# Minibinder variants against a LuxR family transcriptional regulator

The target is a LuxR family transcriptional regulator.

Target sequence: MIRICIVEDQTLVRQGLRSMLALAGDMTVVAEAENGEQALVTVPDACPDVLLLDYRMPRLDGLGVLRALAERAQAHGTPLVPTLILTTFDDDELLLSAVQLGAKGYLLKDVDLPVLLQAIRTVAGGGRWLQPTLTDQVQRGLDELRPQREDETEIRILLTSREQEVLRLIAGGFNNREIAGLTTTTEGTIKGYVSNILSKLGVRDRTRAVLKAVECRLL

Starting binder sequence: SEVEFFREMARLMRESGGHYVGLLGFILVAEKELEKLRDDPRFARLLERVRRLKDELLEAQKHRGSPSYRRRRREIAREFLRIQEEALEVARSR

Modelled complex:
């Protein structure tokens, strides 16, 4: 029985997640928190196998919670609880920062039940819920991006809001077909966005686009 | 209260455009709420509609990734929002 904690500030979203997880026979929600401050007490007390952690919350957000839990785990010499971040397409820099702090992956909040269950089972079993090659490239990008670059503001101005959204999904390891589904458009339209992003960033391929985006803090 | 519930559900559905977290999760929560209210025939009819949408969504999810799935999911989300708006109206009239 996989023991799950949910941290989510919107009551109906939290209830929906609980109801979806109740359809699985191999997992149970053992605790819930409705804000980041509650999570800092509730999560350690519950000792869950998997934490589902909403990114956007007022005052103390998901990244702040993850940071505090990671610091506590390090101070106690214990592993950080396996954490899946819940995110939307608007979350900037989430993936890189969360992976740096030890998150096992992320889920889009518009998640279908089979994907949700597979992600939880993977993370409960010690795995990660990210594209392996892109995850490695993102981690290498974080390790290489110590100095800030002054030109990052200019690149943000050149990318449209839609292009920035697509770039974040590229960095999340999704292929064009998956991105089209997630953004409610066609694969051909996404291919066009990807081509425009590569041109605007001055890079040859998706891997270099992700590394440039990390370097310029576009994620 | 049922008025607050349906108002908030409709609000979340409008904001998300059908892309918000766990369309199935929202359907499941609304089903449970409507079940409590089923003695009123108006809510009972809305419950039947929600249950059909639940079944349609579970069936559609078997073909995830297809263009037809994305279209069907949007249609289900729009109808679900309509049901929440109708439920809100019924709740206010009581």
């Amino acid at each position: 029985m996989i023991r799950i904690c949910i941290v989510e500030d919107q009551t109906l979203v939290r209830q929906g997640l609980r109801s979806m997880l109740a359809l699985a026979g191999d997992m149970t929600v053992v605790a819930e928190a409705e804000n980041g401050e509650q999570a800092l007490v509730t999560v350690p007390d519950a000792c869950p196998d998997v934490l589902l952690l909403d990114y956007r919350m007022p005052r103390l957000d998901g990244l702040g919670v993850l940071r505090a839990l990671a610091e506590r785990a390090q101070a106690h010499g214990t592993p950080l609880v396996p954490t899946l971040i819940l995110t939307t397409f608007d979350d900037d820099e989430l993936l890189l920062s969360a992976v740096q702090l030890g998150a096992k992956g992320y889920l889009l909040k518009d998640v279908d039940l089979p994907v949700l269950l597979q992600a939880i089972r993977t993370v409960a079993g010690g795995g990660r819920w990210l594209q392996p090659t892109l995850t490695d490239q993102v981690q290498r990008g974080l390790d290489e991006l110590r100095p800030q670059r002054e030109d990052e503001t200019e690149i943000r101005i050149l990318l449209t809001s839609r292009e920035q959204e697509v770039l974040r999904l590229i960095a999340g390891g999704f292929n064009n077909r998956e991105i089209a589904g997630l953004t409610t458009t066609t694969e051909g339209t996404i291919k066009g966005y990807v081509s425009n992003i590569l041109s605007k960033l001055g890079v040859r391929d998706r891997t270099r686009a992700v590394l440039k985006a990390v370097e310029c803090r576009l994620l | 209260s049922e008025v607050e519930f349906f108002r908030e559900m409709a609000r979340l559905m409008r904001e998300s455009g059908g892309h918000y977290v766990g369309l199935l999760g929202f359907i499941l929560v609304a089903e449970k709420e409507l079940e409590k209210l089923r003695d009123d025939p108006r809510f009972a009819r809305l419950l039947e509609r929600v249950r059909r949408l639940k079944d349609e969504l579970l069936e559609a999810q078997k073909h995830r990734g297809s263009p037809s799935y994305r279209r069907r999911r949007r249609e289900i989300a729009r109808e679900f929002l309509r049901i929440q708006e109708e439920a809100l109206e019924v709740a206010r009239s009581r």

Every structure and outcome here is a computed prediction, unconfirmed by experiment.

Round 1. Editing the binder's phenylalanine 5 to histidine and glycine 25 to serine leaves a far weaker predicted binder. Beforehand, Phe5 rests on target Leu12, and Gly25 in the second helix grazes target Gly16 and Met20. The variant has no reliable placement, so a poorer hydrophobic match at 5 and crowding at 25 are only possibilities. The starting sequence remains the working design.

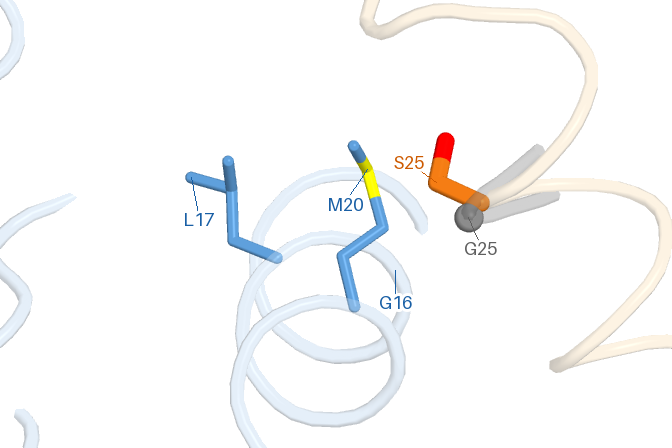
Binder glycine 25 to serine near target Gly16, Leu17 and Met20, with the old residue gray, the new one orange and the target's residues blue. Only one of the repeated predictions is pictured each time, with dashes for its possible hydrogen bonds; only those that persist from model to model count as bonds in the text.

Round 2. The prediction is that leucine 24 to tyrosine greatly weakens binding. Binder Leu24, in the second helix, lies against target Leu113, and with tyrosine no dependable complex emerges. The larger ring and its hydroxyl probably fit this hydrophobic spot badly. Leu24 stays.

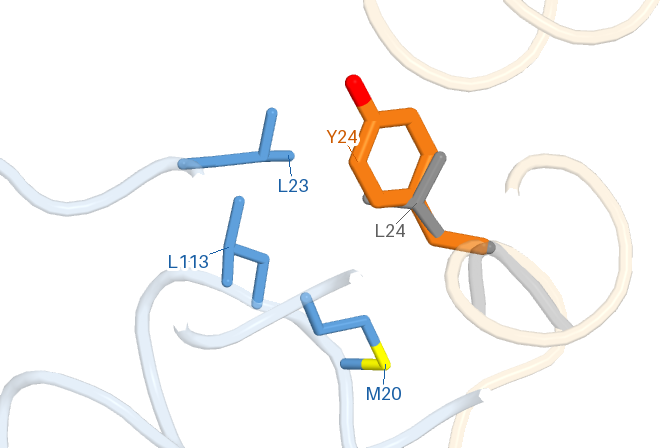
Binder leucine 24 to tyrosine, overlaid near target Met20, Leu23 and Leu113.

Round 3. The short version for leucine 28 to asparagine: much worse predicted binding. Binder Leu28, a helical turn beyond Leu24, covers target Ser19, Met20 and Leu23. The variant's position on the target is uncertain, but a short polar amide is presumably a poor partner for this mostly nonpolar patch. The edit is dropped.

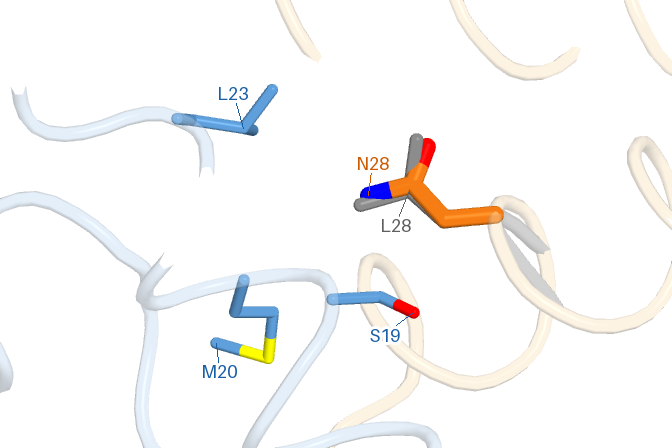
Binder leucine 28 to asparagine, overlaid near target Ser19, Met20 and Leu23.

Round 4. Modelled binding after tyrosine 20 to glycine and arginine 73 to lysine is stronger. In the binder's loop, Tyr20 leans on target Val13, whereas Gly20 only brushes target Val13, Lys109 and Asp110. In the fourth helix, Lys73 keeps arginine's salt bridges to target Asp110 and Asp112. Losing the ring may let the loop settle, though neither edit is tested alone. Both enter the working design.

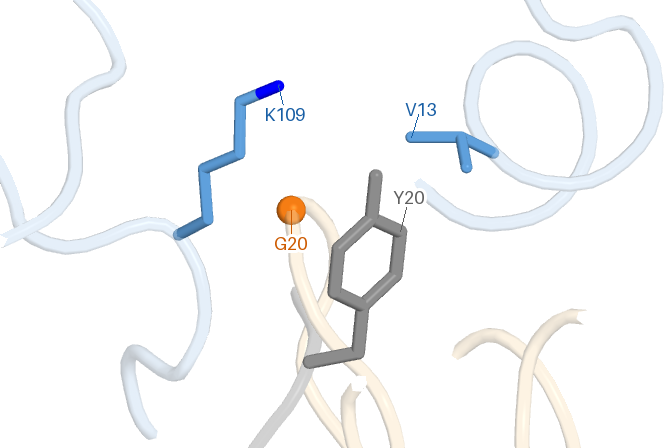
Binder tyrosine 20 to glycine near target Val13 and Lys109.

Round 5. Changing leucine 28 to methionine and lysine 73 to leucine yields a binder expected to grip the target less firmly than the working design. Binder Met28 still covers target Ser19, Met20 and Leu23, but Leu73 loses both salt bridges and scarcely reaches target Asp112. Binder His19 picks up a contact with target Asp110. The missing positive charge is a plausible cause, although methionine may contribute. Neither edit is kept.

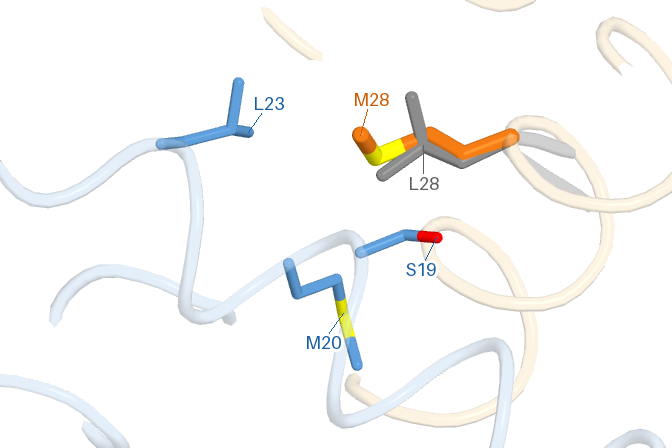
Binder leucine 28 to methionine beside target Ser19, Met20 and Leu23.

Round 6. Editing methionine 9 to isoleucine and glycine 25 to serine leaves a much weaker predicted binder. Binder Ile9 still meets target Leu12. Ser25 presses on target Gly16 and Met20, which glycine only skims, and binder Phe26 loses target Leu12. Serine may be propping the second helix away from the target, which would also fit round 1, but both rounds include another edit. The working design stands.

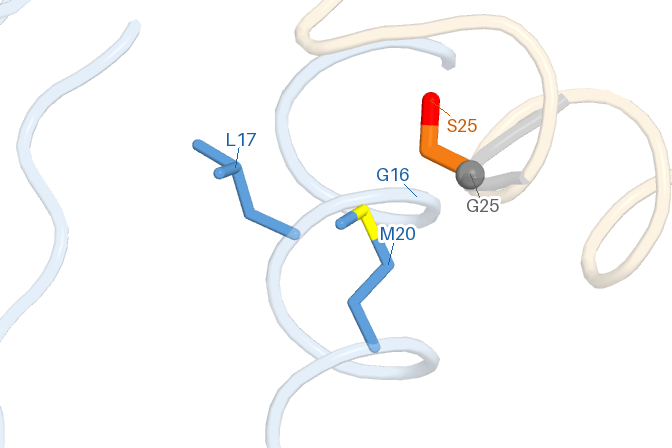
Binder glycine 25 to serine facing target Gly16, Leu17 and Met20.

Round 7. The expectation is that phenylalanine 5 to histidine, with valine 21 to serine, weakens binding. Binder His5 retains little of the contact with target Leu12. In the loop, Val21 lies against target Val13, Gly16 and Leu17 and shares a backbone hydrogen bond with target Lys109, while Ser21 trades all this for contact with target Asp110. Both edits remove hydrophobic packing, so either could be responsible, and both are dropped.

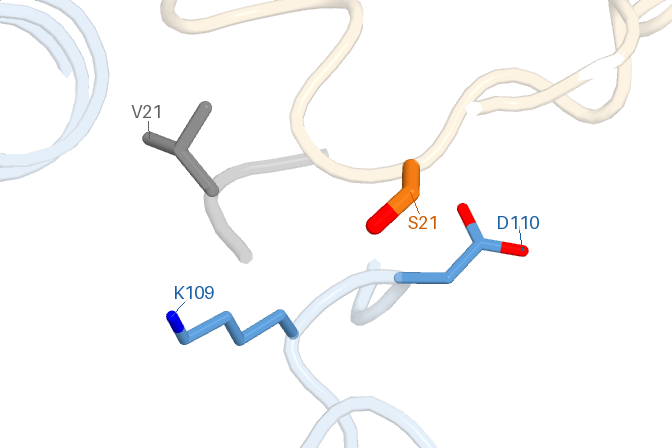
Binder valine 21 to serine near target Lys109 and Asp110.

Round 8. The short version for valine 21 to glutamate and arginine 64 to alanine: about the same predicted binding. Binder Glu21 gives up valine's contacts and lies along target Lys109. In a later loop, Arg64 touches target Pro114, whereas Ala64 just grazes target Asp112. An acid beside a lysine may make up for the lost packing, or the two edits may offset each other. The working design keeps Val21 and Arg64.

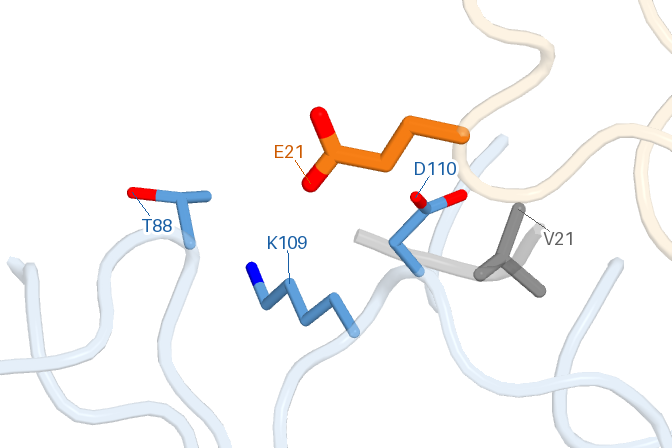
Binder valine 21 to glutamate near target Thr88, Lys109 and Asp110.

Round 9. Computed binding after phenylalanine 5 to valine and glycine 20 to glutamine is stronger. Binder Val5 keeps the hydrophobic contact with target Leu12, and Gln20, like glycine, only brushes target Val13 and Lys109. Elsewhere, binder Val21 loses target Leu17, while binder Gln61 gains contact with target Pro114 and a hydrogen bond to the backbone of target Leu113. The edited sites explain little, so the benefit may come from a small reseating. Both edits are carried forward.

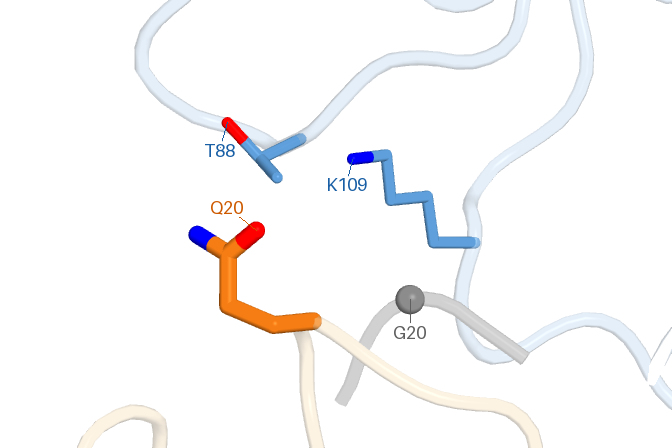
Binder glycine 20 to glutamine near target Thr88 and Lys109.

Round 10. Changing glutamine 20 to leucine and leucine 24 to isoleucine yields a binder predicted to hold the target far less firmly. Binder Leu20 settles on target Val13, and Val21 regains target Leu17. However, Ile24 reaches only target Met20, where leucine spans Met20 and Leu113. Binder Phe26 also loses target Val13, and Gln61 its bond to the target backbone. Isoleucine's branch near the backbone may be the poorer shape here, though Leu20 could share the blame. Neither edit stays.

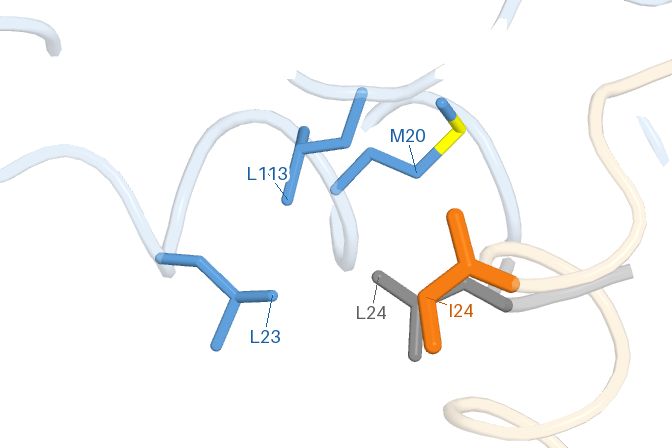
Binder leucine 24 to isoleucine beside target Met20, Leu23 and Leu113.

Round 11. Editing glutamine 61 to tyrosine leaves a roughly equal predicted binder. From the binder's third helix, Gln61 hydrogen bonds to target Asp112 and the Leu113 backbone, while Tyr61 simply lies across target Asp112, Leu113 and Pro114. Binder His19 gains a hydrogen bond to target Asp110 as Lys73 loses its salt bridge there, and binder Arg64 and Tyr69 shed some packing. Gains and losses appear to balance, and Gln61 stays.

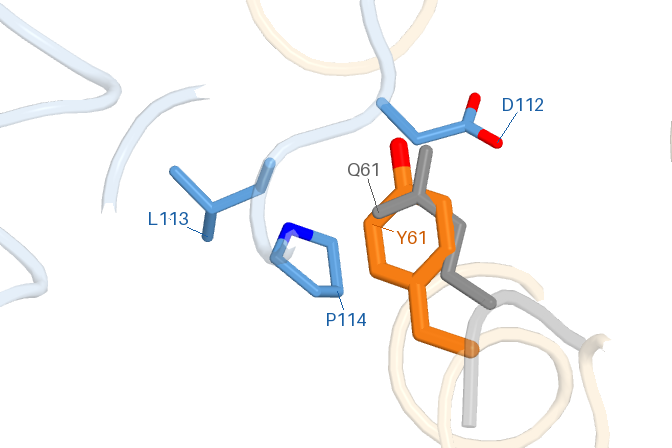
Binder glutamine 61 to tyrosine beside target Asp112, Leu113 and Pro114.

Round 12. The prediction is that leucine 12 to serine, with arginine 64 to valine, weakens binding. The binder's Leu12, in the first helix, meets the target's own Leu12, whereas serine finds no lasting partner. Binder Val64 keeps target Asp112 but loses Val115, and binder Phe26 and Gln61 lose contacts too. Since round 8 tolerates the loss of Arg64, the serine is the likelier cause, though it is not isolated. Both edits are dropped.

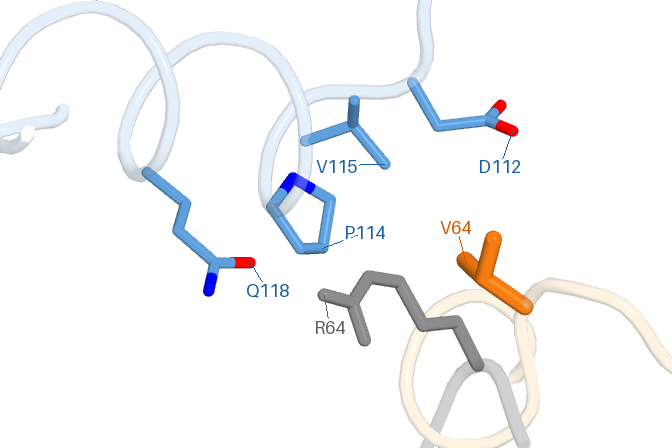
Binder arginine 64 to valine near target Asp112, Pro114, Val115 and Gln118.

Round 13. The short version for leucine 28 to tyrosine and leucine 58 to valine: far worse expected binding. Binder Leu28 sits on target Ser19, Met20 and Leu23, while Leu58 in the third helix hardly reaches target Leu113. The variant gives no trustworthy arrangement to inspect. Tyrosine may be too bulky for the patch, or valine may disturb the binder's own helix packing. Both leucines stay.

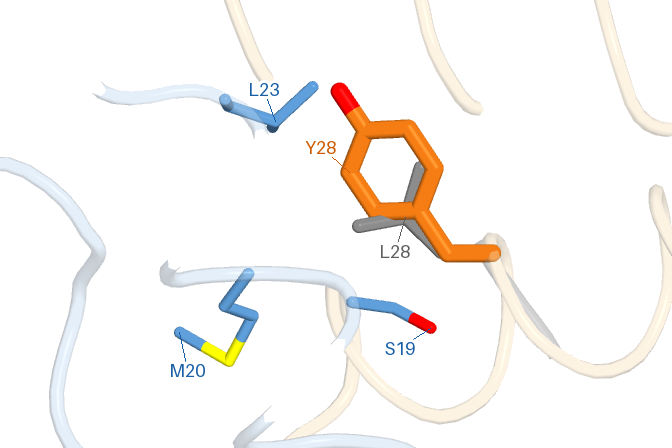
Binder leucine 28 to tyrosine, overlaid near target Ser19, Met20 and Leu23.

Round 14. Predicted binding after valine 21 to tyrosine and leucine 28 to tyrosine is far weaker. In the working design, Val21 touches target Val13 and Leu28 occupies its usual patch, but the variant cannot be placed with any certainty. Suspicion falls on Tyr28, shared with round 13, although a ring at 21 could also crowd the loop. Neither edit is kept.

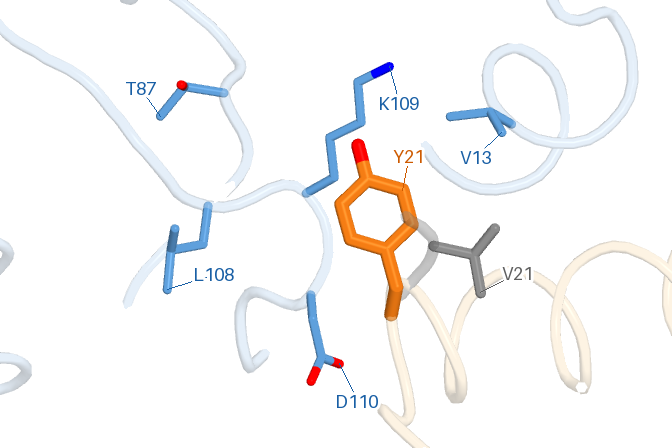
Binder valine 21 to tyrosine, overlaid near target Val13, Thr87, Leu108, Lys109 and Asp110.

Round 15. Changing leucine 12 to lysine yields a binder modelled to grip less firmly than the working design. Binder Lys12 still touches target Leu12 and adds a hydrogen bond to target Gln10, but the binder shifts on the target. Together with round 12, this suggests that a nonpolar side chain is worth more here than an added polar contact. The leucine stays.

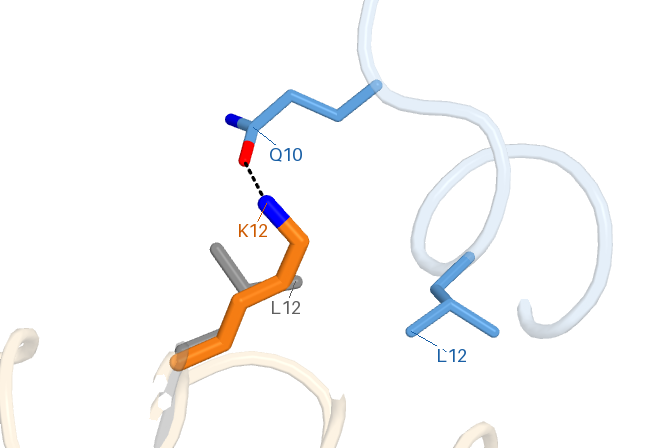
Binder leucine 12 to lysine beside target Gln10 and Leu12.

Round 16. Editing glycine 22 to proline leaves a stronger predicted binder. In the binder's loop, Gly22 shares a backbone hydrogen bond with target Lys109, which Pro22 exchanges for packing against target Val13 and Leu17. Binder Gln20 now meets target Thr88, and Arg64 gains a salt bridge to target Asp112 and contact with Pro114, while binder Lys32 loses a hydrogen bond to target Ser19. The ring probably buries hydrophobic surface and stiffens the loop. The edit is kept.

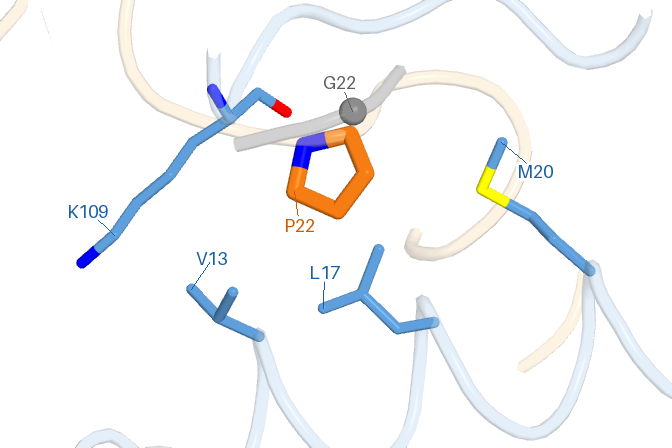
Binder glycine 22 to proline near target Val13, Leu17, Met20 and Lys109.

The best design in the series differs from the start by Val5, Gln20, Pro22 and Lys73, and is predicted to bind far better, with a confidently modelled interface.

Final binder sequence: SEVEVFREMARLMRESGGHQVPLLGFILVAEKELEKLRDDPRFARLLERVRRLKDELLEAQKHRGSPSYRRRKREIAREFLRIQEEALEVARSR

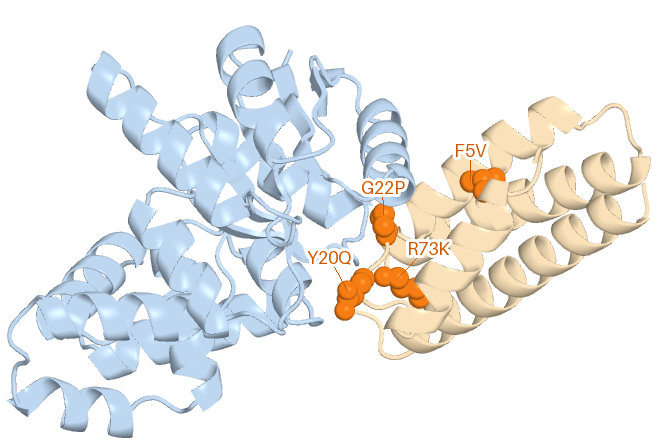
The whole final complex, with the target pale blue, the binder pale orange and the side chains that differ from the start as orange spheres.

The predictions favor a binder with a closely fitted hydrophobic face. Binder Leu24 against target Met20 and Leu113, and binder Leu28 against target Ser19, Met20 and Leu23, have the clearest support, since a single edit at either brings a large predicted loss. Around target Leu12 and Val13, the favored design has nonpolar side chains at binder positions 5, 9, 12 and 26, with valine sufficient at 5. Proline is preferred to glycine at 22, where it covers target Val13 and Leu17.

At the target's acidic loop, the predictions favor a positive charge at binder position 73, facing target Asp110 and Asp112. Binder Gln61, Arg64 and Tyr69 add polar contacts with target Asp112, though 61 accepts tyrosine, and alanine at 64 is tolerated alongside glutamate at 21. The edits to avoid on their own evidence are tyrosine at 24, asparagine at 28 and lysine at 12. Serine at 25, tyrosine at 28, isoleucine at 24, histidine at 5 and leucine at 73 also look unfavorable, but each is seen only in combination with another edit.